Designing a nanobody against a RelE/ParE family toxin

The target is a type II toxin-antitoxin system RelE/ParE family toxin from Roseburia inulinivorans.

Target sequence: MFKIIFYEDKNGKCELQRYLIELKRKADNGNKNARINLNKIVAYIDMLEEMGTRIGEPITKHLYGEIWELRPQGNRILYAYYENDTFILLHHFKKKTRKTPKRELEKAVNNLQDYRERMEK

Starting nanobody, numbered sequentially along the chain: QVQLQESGGGLVQAGGSLRLSCAASGSTFIILYMGWYRQAPGKEREFVAGIDEDDDPYYADSVKGRFTISRDNDTVYLQMNSLKPEDTAVYYCAALLSFEDLGGLIKLYWGQGTQVTVSS

Folding the sequences together gives this model.
């Protein structure tokens, strides 16, 4: 079992949490695609919590350095292992291409650095 | 309620072939992912091959070119060729299933495993 942490920026904002809240609102109002999308994201996070990176492709994939990617259909969640059996969910984006755009990777790297700096104080 | 029924394991000589199958049954569901994992004594369970909802296959490096995953409806197959003693393990089927009738529940299910033994 692993622990899952959602990254929050210095202002306390978590883009992934905001996205999930909006998906839930749409799903509760009868949007079937939002319900499926929400349930896939939750299920993929649960699999990461249970098995970590050993669940394999196509569920998760190593990208660059410390950055890994969860691959729920239509969405990508970039994450990293931190310490003490903990994964940090760093950045979310909607999939538009097969390869992860460089700027999304850079965002995740920057968020991991920001998290480390704030937690080491 | 959901059952994953594995078959096709057994004893085979090195260089031989086996075909594993896994049928998902029970409630009405949509298959989002099916995969094969294996566990040798004293080791952790490891990914072998998987197939997504678009029928795109994925393989661990150790089995690429020797194993082929395919799916026909609710049944996934693993064709294992050029088997090596290192392939000896219990092979587990996994299925990620979606249940629209249960509010869109999505859950990962595991089979009980089938033994594959490759002798020298």
């Amino acid at each position: 079992m692993f622990k899952i942490i959602f990254y929050e920026d210095k202002n306390g904002k978590c883009e992934l949490q905001r996205y999930l809240i909006e998906l839930k609102r749409k799903a509760d109002n009868g949007n079937k695609n939002a319900r499926i999308n929400l349930n896939k994201i939750v299920a993929y996070i649960d699999m990461l919590e249970e098995m970590g990176t050993r669940i394999g492709e196509p569920i998760t994939k190593h990208l660059y350095g410390e950055i890994w990617e969860l691959r729920p259909q239509g969405n990508r969640i970039l994450y990293a292992y931190y310490e003490n059996d903990t994964f940090i969910l760093l950045h979310h984006f909607k999939k538009k291409t097969r390869k992860t755009p460089k700027r999304e990777l850079e965002k995740a790297v920057n968020n991991l650095q920001d998290y480390r700096e704030r937690m080491e104080k | 309620q959901v059952q994953l029924q594995e078959s096709g394991g057994g004893l085979v000589q090195a260089g031989g072939s086996l075909r594993l199958s896994c049928a998902a049954s029970g409630s009405t569901f949509i298959i989002l992912y099916m995969g094969w994992y294996r566990q040798a004594p004293g080791k952790e369970r490891e990914f072998v091959a998987g197939i997504d909802e678009d029928d795109d296959p994925y393989y661990a490096d150790s089995v690429k070119g020797r194993f082929t995953i395919s799916r026909d409806n609710d049944t996934v197959y693993l064709q294992m060729n050029s088997l090596k003693p290192e392939d000896t393990a219990v092979y587990y089927c996994a299925a990620l299933l979606s249940f629209e009738d249960l509010g869109g529940l999505i859950k990962l299910y595991w089979g009980q495993g089938t033994q594959v033994t490759v002798s020298s």

All structures and outcomes here reflect how a computer model sees the interface, and none is a laboratory measurement.

What happens when the nanobody's aspartate 52 goes to proline and tyrosine 58 to isoleucine, both in CDR2, with leucine 108 to isoleucine in CDR3?

Result: Predicted binding is much weaker. In the parent, here the starting design, Asp52 grazes target Pro58, Tyr58 rests against target Glu57 and Pro58, and Leu108 meets target Met47. The mutant cannot be placed with confidence, so no single edit can be blamed.

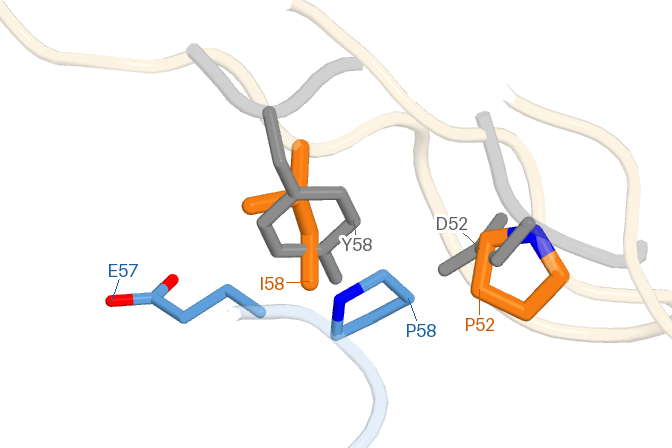
Tyrosine 58 to isoleucine and aspartate 52 to proline near target Glu57 and Pro58, with old side chains gray, new ones orange and target residues blue. The close-ups each come from a single predicted structure, whose polar contacts are dashed; some don't hold up in repeat predictions, and the text doesn't count them.

How does glycine 104 to glutamine, in CDR3, fare?

Result: The modelled interface improves greatly. Glycine offers only a backbone hydrogen bond to target Asn39. Glutamine keeps it and lays a side chain against Arg35 and Ile36 on the same helix, probably covering unused surface. This mutant becomes the parent.

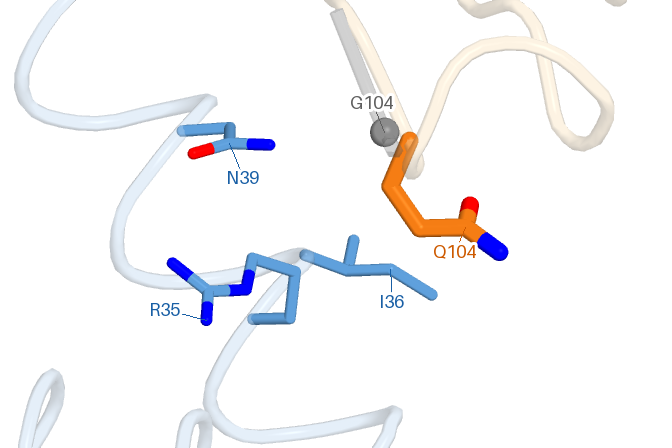
Glycine 104 to glutamine, with target Arg35, Ile36 and Asn39.

What does leucine 32 to glutamate do in CDR1?

Result: Predicted binding is stronger. Leucine lies against target Lys40 but cannot answer its positive charge. Glutamate forms a salt bridge with it, the likely source of the gain, and is carried forward.

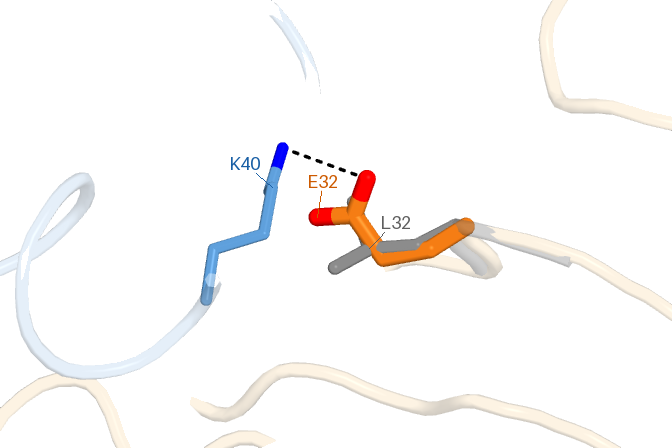
Leucine 32 to glutamate, with target Lys40.

What follows from glutamate 32 to leucine and glutamine 104 to glycine, together with glutamate 53 to aspartate in CDR2?

Result: The mutant underperforms badly in silico. The salt bridge to target Lys40 and the packing on Arg35 and Ile36 disappear, as does a hydrogen bond from framework Trp110 to target Glu50. Glu53 has no stable contact in the parent, and Asp53 only brushes target Gln73. Undoing both earlier gains plausibly explains the drop.

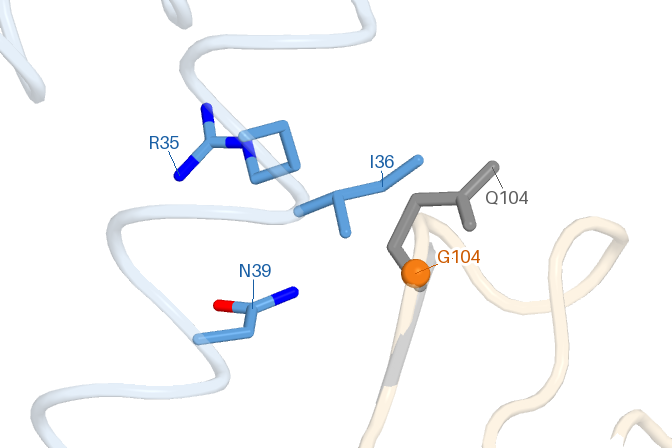
Glutamine 104 to glycine, with target Arg35, Ile36 and Asn39.

How does the model respond to isoleucine 106 to valine in CDR3?

Result: The modelled interaction gets weaker, and the parent keeps isoleucine. Both side chains sit against target Asn39, Lys40 and Ala43, so the contacts offer no explanation. Valine, one carbon smaller, may fill the space less well.

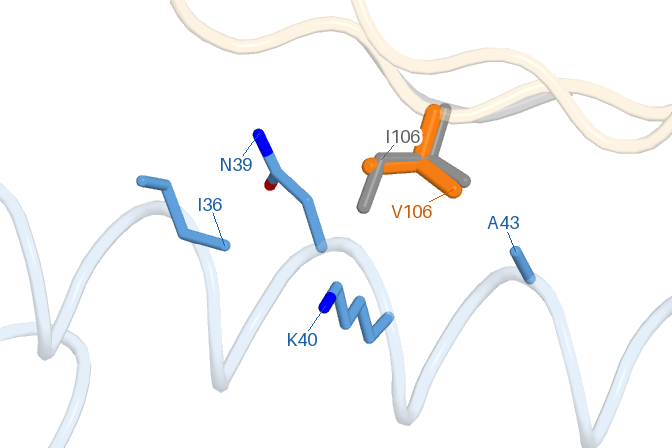
Isoleucine 106 to valine, with target Ile36, Asn39, Lys40 and Ala43.

What about tyrosine 33 to arginine in CDR1, plus leucine 105 to phenylalanine and leucine 108 to phenylalanine in CDR3?

Result: By the model, this mutant is far less likely to bind. In the parent, Tyr33 covers target Pro58 and Ile59, Leu105 skims target Asn39, and Leu108 touches target Met47. No reliable arrangement emerges for the mutant. A charge on a nonpolar patch or the added rings could be responsible.

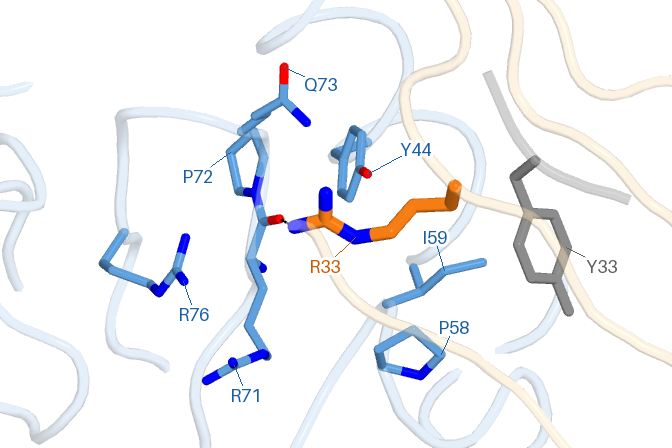
Tyrosine 33 to arginine, with target residues including Tyr44, Pro58, Ile59 and Arg71.

How do serine 98 to leucine, glutamine 104 to aspartate and isoleucine 106 to valine work together in CDR3?

Result: The mutant outperforms the parent in silico, and all three edits are kept. Leu98 reaches target Ile36, where serine had no lasting contact. Asp104 retains glutamine's contacts, adds packing on target Lys32 and forms a salt bridge with Arg35. Val106 keeps isoleucine's partners. Elsewhere, the nanobody's Glu100 pairs with target Lys32 and its Glu32 packs against target Lys40, while its Gly103 loses a backbone hydrogen bond to target Asn39. Since valine alone was unfavorable, the gain probably comes from position 98, 104 or both.

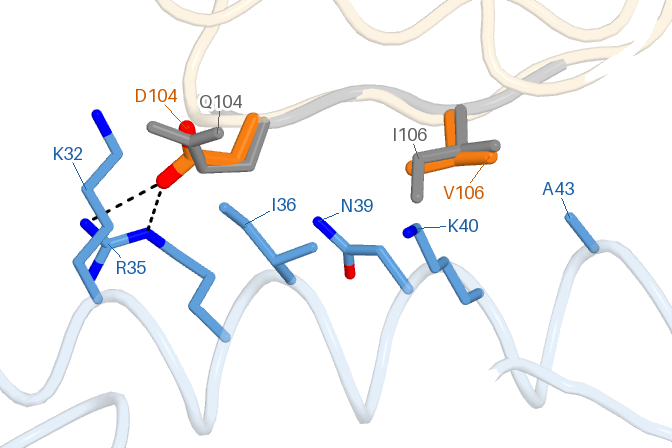
Glutamine 104 to aspartate and isoleucine 106 to valine, with target Lys32, Arg35, Ile36, Asn39, Lys40 and Ala43.

What comes of methionine 34 to arginine in CDR1, aspartate 56 to asparagine in CDR2 and glutamate 100 to proline in CDR3?

Result: Predicted binding is essentially unchanged, and the parent stays. Positions 34 and 56 make no consistent contact before or after. Proline gives up Glu100's packing and salt bridge with target Lys32, while Gly103 regains its bond to target Asn39. That salt bridge may be worth little, or its loss may be offset.

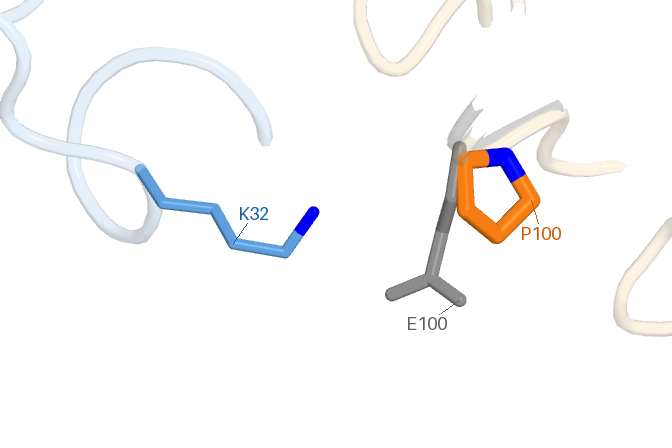
Glutamate 100 to proline, with target Lys32.

What is the effect of valine 106 to glycine?

Result: The modelled interface deteriorates sharply. Valine's packing on target Asn39, Lys40 and Ala43 gives way to faint contact with Ala43, Asp46 and Met47. The nanobody shifts, bringing its Glu32 to target Tyr44 and Gln73 and losing framework contacts with target Met51 and Arg54. A side chain at 106 seems to seat CDR3 against the helix.

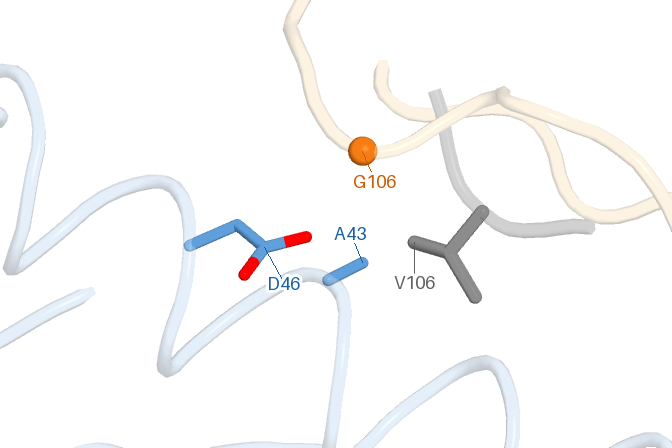
Valine 106 to glycine, with target Ala43 and Asp46 and the old binder laid onto the new pose.

Where do tyrosine 33 to arginine, tyrosine 58 to leucine and, in CDR3, leucine 96 to isoleucine lead?

Result: The modelled interaction gets much weaker. Arg33 touches target Pro58 and hydrogen-bonds to its backbone but loses Ile59. Leu58 keeps target Pro58 but loses Glu57. Ile96 retains target Tyr44 and Met47 and adds Ile59. The nanobody moves, gaining contacts near target Gln73 while losing framework packing on Met51 and a backbone hydrogen bond to Arg54. Removing both aromatic rings is a plausible cause, though neither edit is isolated here.

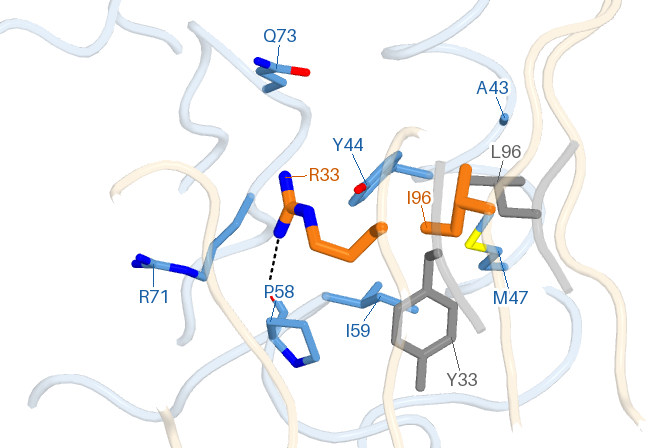
Tyrosine 33 to arginine and leucine 96 to isoleucine, with target residues including Tyr44, Met47, Pro58 and Ile59.

What does tyrosine 33 to glutamate do on its own?

Result: Predicted binding is far weaker. Glutamate hydrogen-bonds to target Tyr44 but abandons Pro58 and Ile59. The nanobody's Glu53 gains a salt bridge to target Lys40, yet its Glu32 stops packing there, and framework Arg45 and Phe47 lose their holds on target Met51 and Arg54, respectively. The new polar contacts apparently cannot replace a ring lying on the nonpolar loop residues.

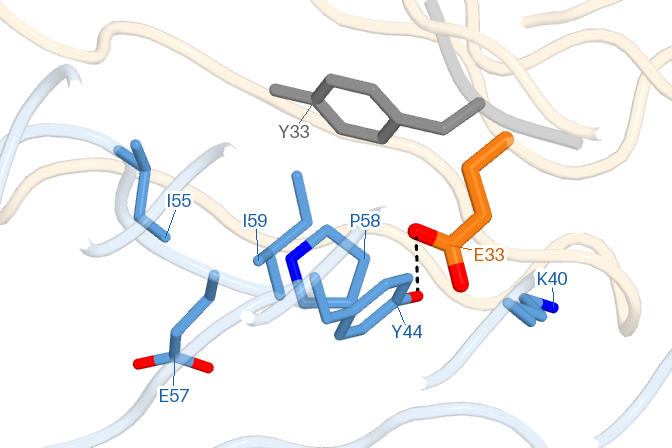
Tyrosine 33 to glutamate, with target residues including Tyr44, Pro58 and Ile59.

Does leucine 105 to serine, in CDR3, matter?

Result: The mutant performs about like the parent in silico and is not kept. Either residue only grazes target Asn39, which is probably why a small polar side chain can stand in for a larger hydrophobic one.

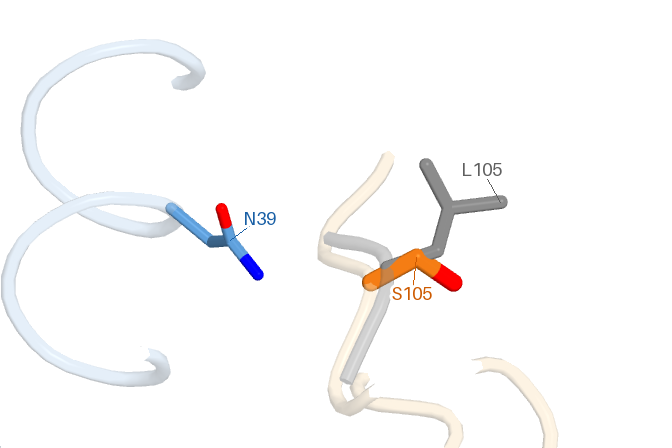
Leucine 105 to serine, with target Asn39.

How does aspartate 104 to glutamate compare?

Result: The modelled interaction holds about level, and aspartate stays. The longer side chain still lies against target Lys32, Arg35 and Ile36, and the backbone bond to Asn39 remains, but the salt bridge with Arg35 is gone. Covering this surface seems to matter more than that particular charge pair.

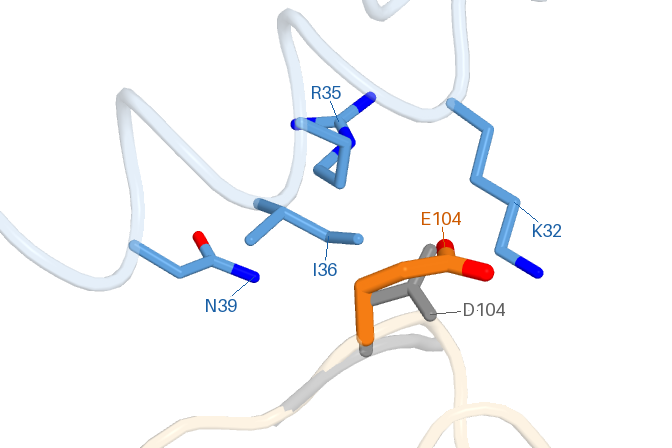
Aspartate 104 to glutamate, with target Lys32, Arg35, Ile36 and Asn39.

What happens with glutamate 32 to aspartate, tyrosine 33 to glutamate and leucine 96 to isoleucine?

Result: The model rates this mutant much less likely to bind. The shorter Asp32 keeps the salt bridge to target Lys40 without the packing. Glu33 again trades target Pro58 and Ile59 for a hydrogen bond to Tyr44. Ile96 adds target Ile59 and Asp52 settles against target Pro58, but the framework contacts of Arg45 and Phe47 suffer as before. Glu33 alone causes a large drop, so the other edits cannot be judged.

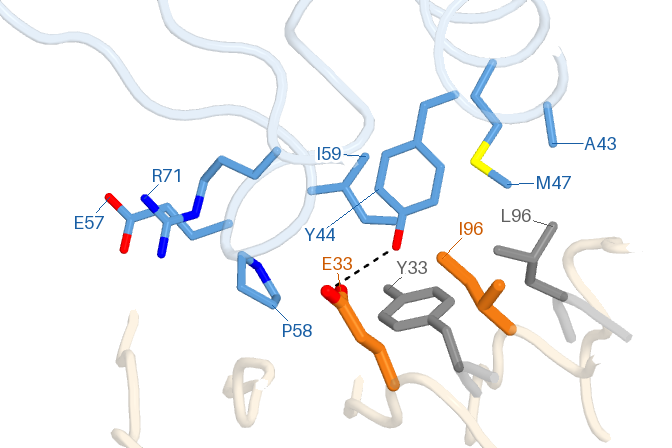
Tyrosine 33 to glutamate and leucine 96 to isoleucine, with target residues including Tyr44, Met47, Pro58 and Ile59.

What does tyrosine 58 to serine do in CDR2?

Result: The modelled interface deteriorates, and tyrosine stays. Serine still touches target Glu57 but no longer reaches Pro58. The likely cost is the loss of an aromatic ring against proline, a commonly favorable pairing.

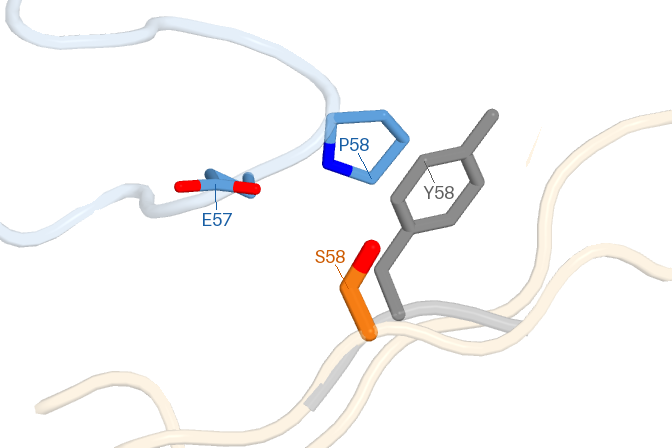
Tyrosine 58 to serine, with target Glu57 and Pro58.

The best design overall carries leucine 32 to glutamate, serine 98 to leucine, glycine 104 to aspartate and isoleucine 106 to valine. Its interface is modelled with confidence, and its predicted binding is far stronger than the starting design's.

Final sequence: QVQLQESGGGLVQAGGSLRLSCAASGSTFIIEYMGWYRQAPGKEREFVAGIDEDDDPYYADSVKGRFTISRDNDTVYLQMNSLKPEDTAVYYCAALLLFEDLGDLVKLYWGQGTQVTVSS

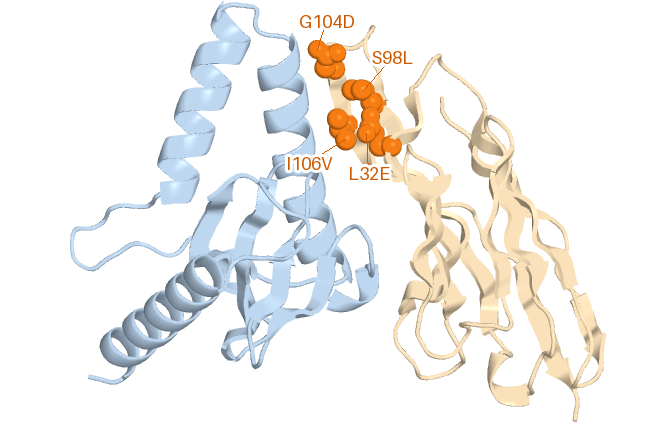
The whole final complex, with the target pale blue, the binder pale orange and side chains that differ from the start as orange spheres.

Along the target's helix from Lys32 to Ala43, the predictions favor close packing with complementary charge. That means glutamate at nanobody position 32 facing target Lys40, and a side chain at 104 covering target Arg35 and Ile36. Glutamine, aspartate and glutamate all serve at 104. Position 106 wants a branched hydrophobic residue, with isoleucine ahead of valine in the direct comparison. Leu98 against target Ile36 may help, but is never tested alone.

On the target's loop around Pro58, the predictions favor tyrosine at nanobody positions 33 and 58. The best design also keeps Leu96 and Leu108 against target Met47, and framework Tyr37, Glu44, Arg45, Phe47 and Trp110 along target Glu50 to Gly56, though none is tested singly. Position 105 tolerates serine, and 34, 56 and 100 accept a joint change. The modelled results argue against glycine at 104 or 106, a charged residue at 33, and serine at 58.